Client: My target is a cupin domain-containing protein from Pseudomonadota, possibly just one domain of it: MITDKFQYLEPDFSTKSSLTSLKQYLKDRIEYFHGMRSAIRYGVGLALATSIIGSVHAEDATIRTIKPGSITLTPQMAGPSSAYVVGGAQQAGLYVITALYPAGVKSKPHVHPDQRIMTVISGTFYAGTGDKFDENKVQALEPGSILVIPPNTLHWGWAKDGDVVVEEVGIGPTGTHFPSTGAGQ

The starting minibinder is: SKKEKEKEERIKLLDELIKQYSEVIKIIAAASKIAEDSGDKDELDELQDEANNGKNETAIQREEVAAE

Computed backbone of the complex, before any changes:
């Protein structure tokens, strides 16, 4: 049961050493939640050591359906909202991301370590390249358009004319890095 | 039935897990507001993406269980 209750003060993150402790605490909690999600998928009442054996023999080879209504993207104006619907950033293998750009939203110039294939699902996606946003150097992409983004290539997007939904597919591991934020890529 | 009760219990656990992910997301957002070092901001952005991914995966799993 994850309705734990632990009686301790909230971490103090007003100092650099406290922030380091907070980051580790958050990483540990997220990892714990991933484990709980997996346990619920593969047998909450049977989360025994034998679940490894069950996993190997109970590999489910069925077709998986993910309908648009099952994906909740909370709009935000600072940039696109996105979710992995298949795979994840740190996982090897195929991933599929759905992203929402609310009307007027722009992404910051960024790169990915892997190649991404972006398909415009709805709306008109204005695509740009390079390290600076330039409204005069964008390409309008209608639904059905495909953008092939090579590894480590600076790009950004803009929902100039209304909400845009895109789908991004690639082979993980992947990530998003913002060169203007320092040396960490 | 037993299967209906097990389904309802799984949904309750998934709903609770979504709440737990949401709490961590709020804490990361607060930390991002006060972080000044670009390395810290990058790491917090990565944690934010990971937590959001986990929340969304949990929501997808909940939808799948509800449809069983």
């Amino acid at each position: 049961m994850i309705t734990d209750k632990f009686q301790y003060l909230e971490p103090d993150f007003s100092t650099k050493s406290s922030l380091t402790s907070l980051k580790q605490y958050l990483k540990d909690r997220i990892e714990y939640f991933h484990g709980m999600r997996s346990a619920i998928r593969y047998g909450v009442g049977l989360a025994l050591a034998t679940s490894i054996i069950g996993s190997v023999h109970a590999e489910d080879a069925t077709i998986r359906t993910i309908k648009p209504g099952s994906i909740t993207l909370t709009p935000q104006m600072a940039g696109p909202s996105s979710a992995y619907v298949v795979g994840g950033a740190q996982q090897a293998g195929l991933y599929v991301i759905t992203a929402l750009y609310p009307a007027g939203v722009k992404s910051k110039p960024h790169v990915h370590p892997d190649q991404r294939i972006m398909t415009v699902i709805s709306g008109t996606f204005y695509a740009g390249t390079g390290d600076k946003f330039d409204e005069n150097k964008v390409q309008a992409l209608e639904p059905g358009s495909i953008l092939v983004i090579p590894p480590n290539t600076l790009h950004w997007g803009w929902a100039k004319d209304g909400d845009v939904v895109v789908e991004e597919v690639g082979i993980g591991p992947t990530g998003t890095h913002f060169p203007s934020t320092g040396a960490g890529q | 039935s037993k299967k209906e009760k097990e389904k309802e219990e799984r949904i309750k656990l998934l709903d609770e897990l979504i709440k737990q992910y949401s709490e961590v997301i709020k804490i990361i957002a607060a930390a991002s507001k006060i972080a000044e070092d670009s390395g810290d901001k990058d790491e917090l952005d990565e944690l934010q993406d990971e937590a959001n991914n986990g929340k969304n995966e949990t929501a997808i799993q909940r939808e799948e269980v509800a449809a069983e």

How does it sit?

Consultant: Every structure and binding outcome here is a computer prediction, not a measurement. The binder's first helix lays Leu17, Tyr21, Val24 and Ile28 along a helical stretch of the target that includes Leu26, Ile30, Phe33 and Arg37. Its second helix shares Ile30, pairs acidic side chains with the target's Lys23, Arg41 and Arg64, and reaches the strand at target residues 83 to 85. This design is our reference, and any step that improves on the reference replaces it.

Client: What does Glu57 to Trp do, in the second helix?

Consultant: Computed binding goes down. Glu57 lies against the target's Arg37, whereas with Trp the binder cannot be placed reliably. A bulky, neutral ring probably suits this positively charged spot poorly. Glu stays.

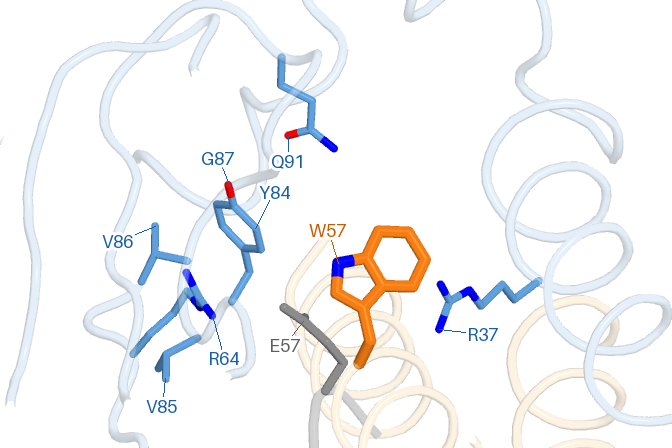
Glu57 to Trp near the target's Arg37, Tyr84 and Val85, with the old side chain gray, the new one orange and target residues blue. Dashes in these pictures mark polar contacts in a single prediction; the text follows the consensus of the predictions, so the two can differ.

Client: And Ser38 to Thr, early in that helix?

Consultant: The modelled interaction is essentially unchanged. Neither side chain keeps consistent contact with the target, so the added methyl has little to act on. We keep Ser.

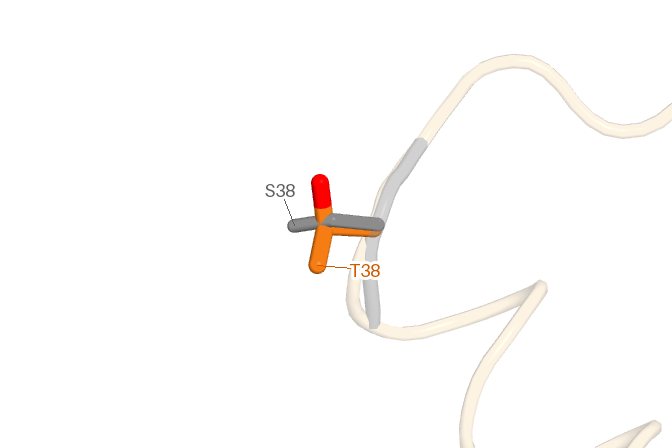
Ser38 to Thr, with the old binder overlaid on the new pose and no target residue near enough to draw.

Client: What about Ile34 to Val, late in the first helix?

Consultant: Computed binding holds level. Ile34 rests against the target's Phe13 and the shorter Val lets go, which suggests that contact adds little. The reference stands.

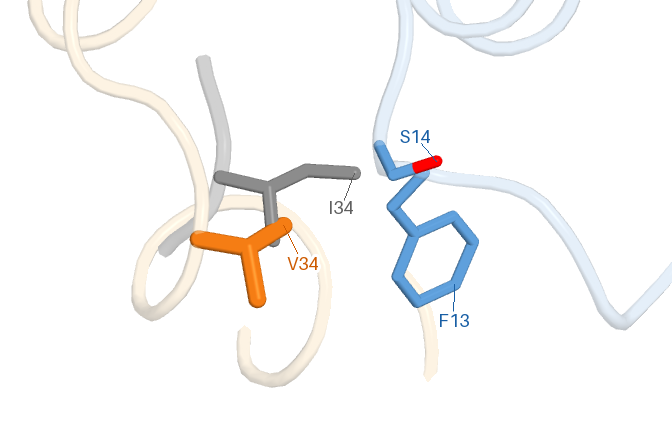
Ile34 to Val beside the target's Phe13 and Ser14.

Client: Tyr21 to Leu, in the middle of that helix?

Consultant: That swap is computed to be unfavorable. Tyr21 nestles against the target's Phe33 and His34 and hydrogen-bonds to His34 and Arg37. With Leu, the binder's placement becomes uncertain. Leu is hydrophobic but has neither ring nor hydroxyl, a likely reason to keep Tyr.

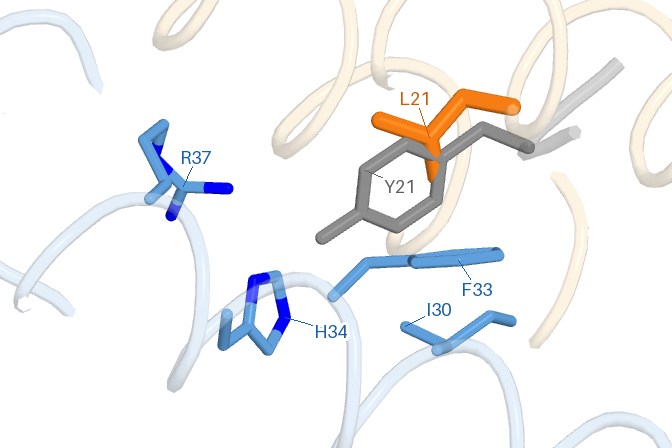
Tyr21 to Leu among the target's Ile30, Phe33, His34 and Arg37.

Client: How does Glu64 to Gln fare, near the binder's C-terminus?

Consultant: Computed binding stays about the same. Glu64 forms salt bridges with the target's Arg41 and Arg64, while neutral Gln only grazes Arg64. Those bridges seem dispensable, perhaps because water competes for them. The swap is not kept.

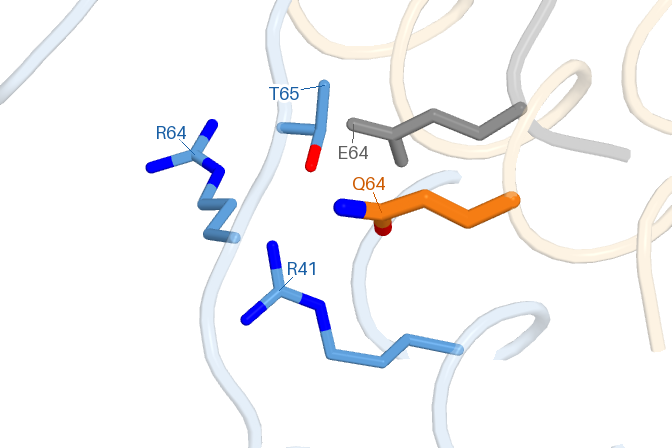
Glu64 to Gln near the target's Arg41 and Arg64.

Client: And Tyr21 to Arg?

Consultant: The modelled interaction gets weaker. Tyr's contacts with the target's Phe33, His34 and Arg37 again give way to an uncertain placement. Arg can donate hydrogen bonds, but would put positive charge near Arg37. Taken with Leu, this suggests the site wants a ring and a polar tip together, so Tyr remains.

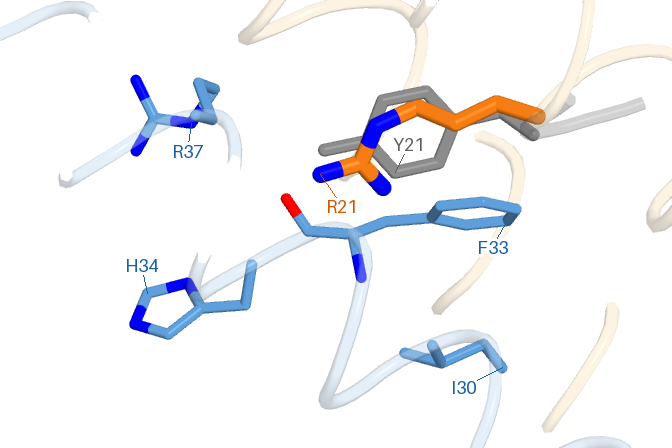
Tyr21 to Arg among the target's Ile30, Phe33, His34 and Arg37.

Client: What happens with Glu63 to Asn, in the second helix?

Consultant: Computed binding goes up. Glu63 simply leans on the target's Ser70. Asn keeps that contact and hydrogen-bonds to the Ser70 backbone and to Thr72, plausibly because its short amide can both donate and accept. Farther off, the binder's Asp42 gains hydrogen bonds to the target's Ser180, and binder Asp45 a salt bridge to target Lys108. The Asn63 design becomes the reference.

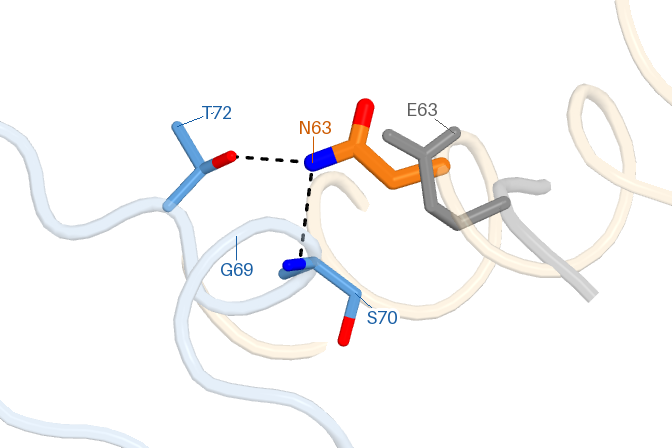
Glu63 to Asn beside the target's Gly69, Ser70 and Thr72.

Client: Asn52 to Ile, midway along that helix?

Consultant: Here computed binding goes down. Asn52 hydrogen-bonds to the target's Gln76, which Ile's hydrocarbon side chain cannot do, and Ile finds no lasting partner. The binder's Asp42 and Asp45 also lose contact with the target's Ser180 and Phe178, respectively. The position appears to need a polar group, and Asn stays.

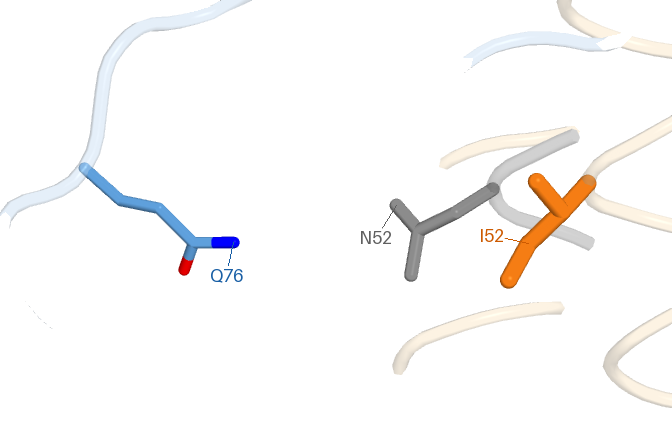
Asn52 to Ile next to the target's Gln76.

Client: What about Ile34 to Leu?

Consultant: It is computed to be unfavorable, so we keep Ile. In this comparison both side chains just brush the target's Phe13, and the contacts do not explain the drop.

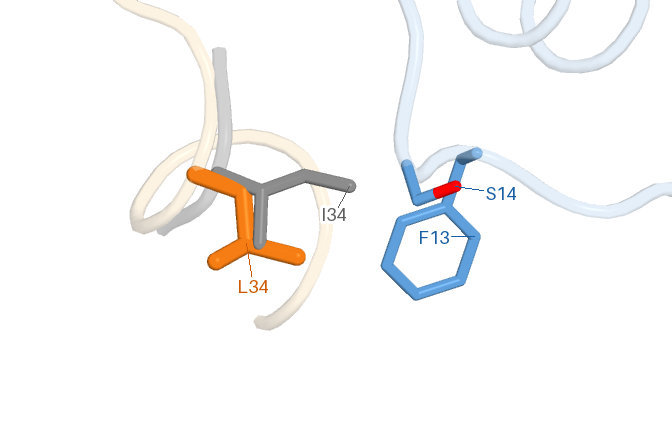
Ile34 to Leu beside the target's Phe13 and Ser14.

Client: And Leu13 to Glu, in the first helix?

Consultant: The modelled interaction gets stronger. Both side chains lie against the target's Ile40. Elsewhere, the binder's Asn52 gains a hydrogen bond to the backbone of target Ser82, while binder Asn63 loses its close fit against target Ser70. An acid may suit this arginine-rich target helix, but no new salt bridge appears, so the cause is unclear. Glu13 joins Asn63 in the reference.

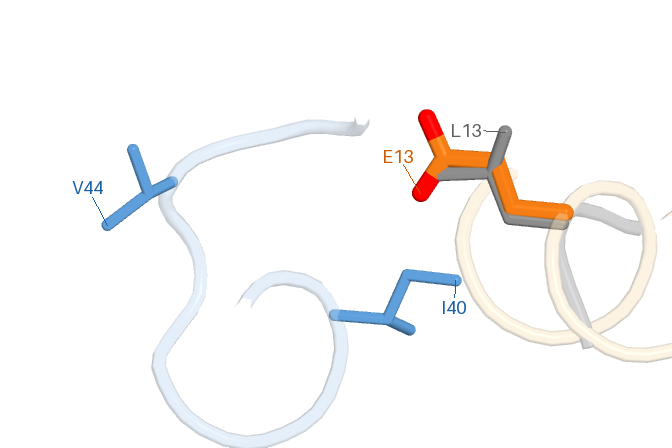
Leu13 to Glu near the target's Ile40 and Val44.

Client: Arg10 to Thr, a turn earlier?

Consultant: Computed binding hardly moves. Arg10 only skims the target's Ile40 and Arg41, and Thr skims Ile40 alone, so the position looks peripheral. Arg stays.

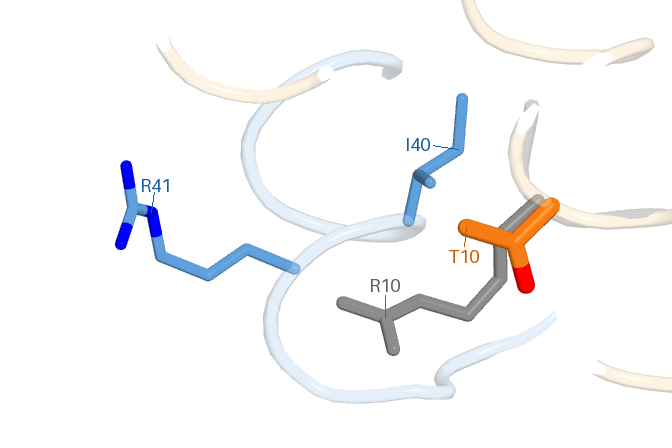
Arg10 to Thr near the target's Ile40 and Arg41.

Client: What does Gln61 to Tyr do, in the second helix?

Consultant: The swap is computed to be neutral. Gln61 hydrogen-bonds to the backbone of the target's Arg37 and rests on Arg41, and Tyr retains just the Arg41 contact. Binder Leu44 gains contact with target Lys23, while binder Glu43 loses its bridge to target Lys27 and binder Asn63 its bond to target Ser70. The changes may offset each other, and we keep Gln.

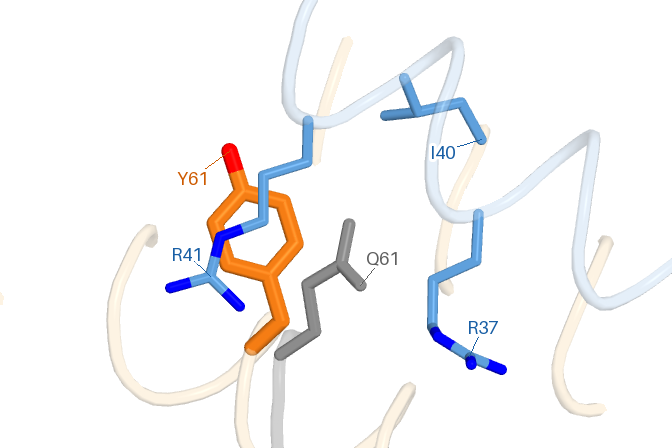
Gln61 to Tyr near the target's Arg37, Ile40 and Arg41.

Client: And Asp49 to Gln, also in that helix?

Consultant: Computed binding goes up sharply. Asp49 makes only glancing contact with the target's Ser82 and Thr176. Gln settles against the loop at Ala78 and Gly79 and hydrogen-bonds to the Ala78 backbone. Its extra length and uncharged amide probably suit a loop whose small residues leave the backbone accessible. The binder's Asp45 and Gln48 close in on Ala78 too. Binder Asp42 trades its salt bridge to target Lys108 for simple contact, and loses contact with target Phe178 and the Ser180 backbone. Gln49 enters the reference.

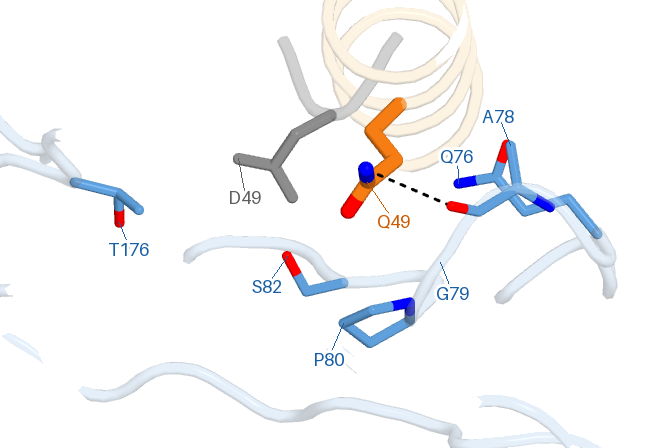
Asp49 to Gln by the target's Ala78, Gly79, Ser82 and Thr176.

Client: Ala51 to Met, two residues along?

Consultant: The modelled interaction gets much weaker. Ala51 sits against the target's Ile30, and Met reaches Phe33 as well. However, the binder's Gln20 loses its hydrogen bond to target Arg29, and binder Tyr21 its bonds to target His34. The longer side chain probably crowds a snug fit, so Ala stays.

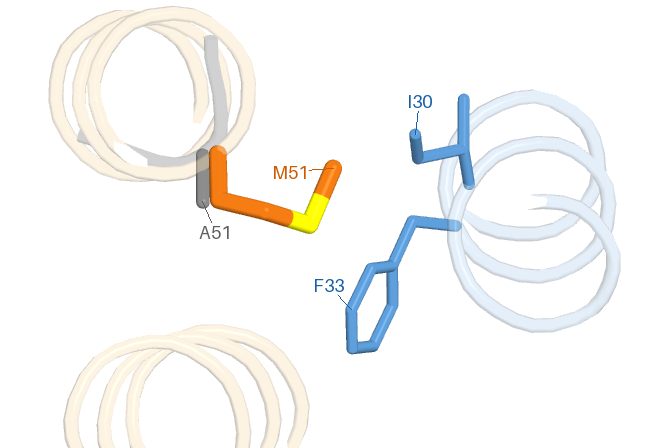
Ala51 to Met against the target's Ile30 and Phe33.

Client: What about Leu17 to Trp, in the first helix?

Consultant: Computed binding goes down steeply. Leu17 fits among the target's Phe33, Met36 and Arg37, and Trp exchanges Arg37 for Ile40. The binder's Thr58 picks up Arg37, but its Leu14, Glu57 and Glu64 lose their links to the target's Ile40, Arg37 and Arg41, respectively. The large ring seems to displace its neighbors. We keep Leu.

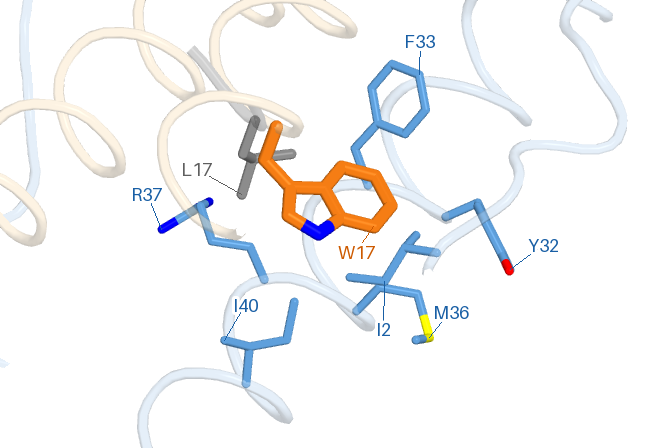
Leu17 to Trp among the target's Phe33, Met36, Arg37 and Ile40.

Client: And Asp37 to Glu, in the loop between the helices?

Consultant: The modelled interaction is about as strong as before. Asp37 forms a salt bridge with the target's Lys16, which Glu gives up. New bridges from the binder's Asp42 and Glu43 to the target's Lys108 and Lys27 may compensate. The reference is unchanged.

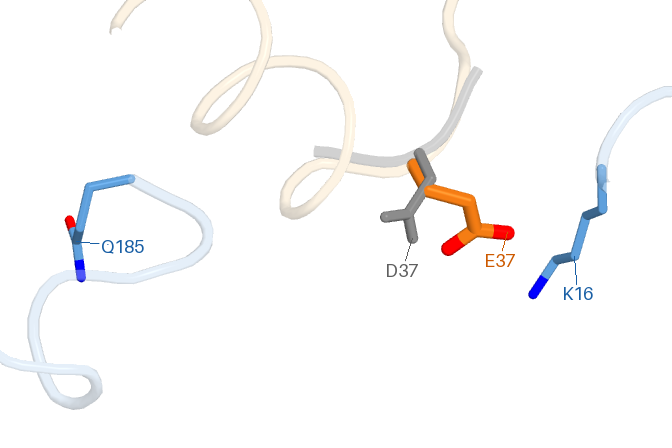
Asp37 to Glu near the target's Lys16 and Gln185.

Client: Which design comes out best overall?

Consultant: The one combining Glu63 to Asn, Leu13 to Glu and Asp49 to Gln. Its computed binding is far above the start's, and its interface is confidently predicted. It reads: SKKEKEKEERIKELDELIKQYSEVIKIIAAASKIAEDSGDKDELDELQQEANNGKNETAIQRNEVAAE

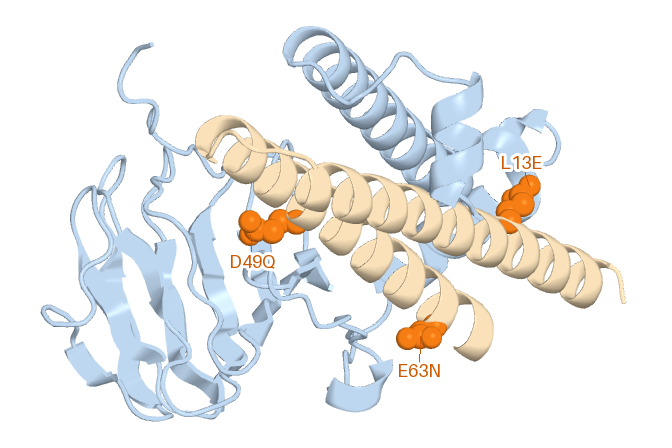
The final complex, with the target pale blue, the binder pale orange and the side chains changed from the start as orange spheres.

Client: So what does this target want from a binder?

Consultant: Against the target's Ile30, Phe33, His34 and Arg37, the predictions favor a closely fitted core: medium-sized Leu at binder position 17, Tyr with its ring and hydroxyl at 21, and small Ala at 51. Along the second helix, they favor amides at 49, 52 and 63, hydrogen-bonding to the target's loops and backbone between Ser70 and Ser82, and Glu at 57 beside the target's Arg37. They also prefer Glu to Leu at 13 and Ile to Leu at 34, for unclear reasons. Binder positions 10, 37, 38, 61 and 64 tolerate the swaps tried. The predictions argue against added bulk at 17, 51 or 57, Leu or Arg at 21, and a hydrophobic side chain at 52.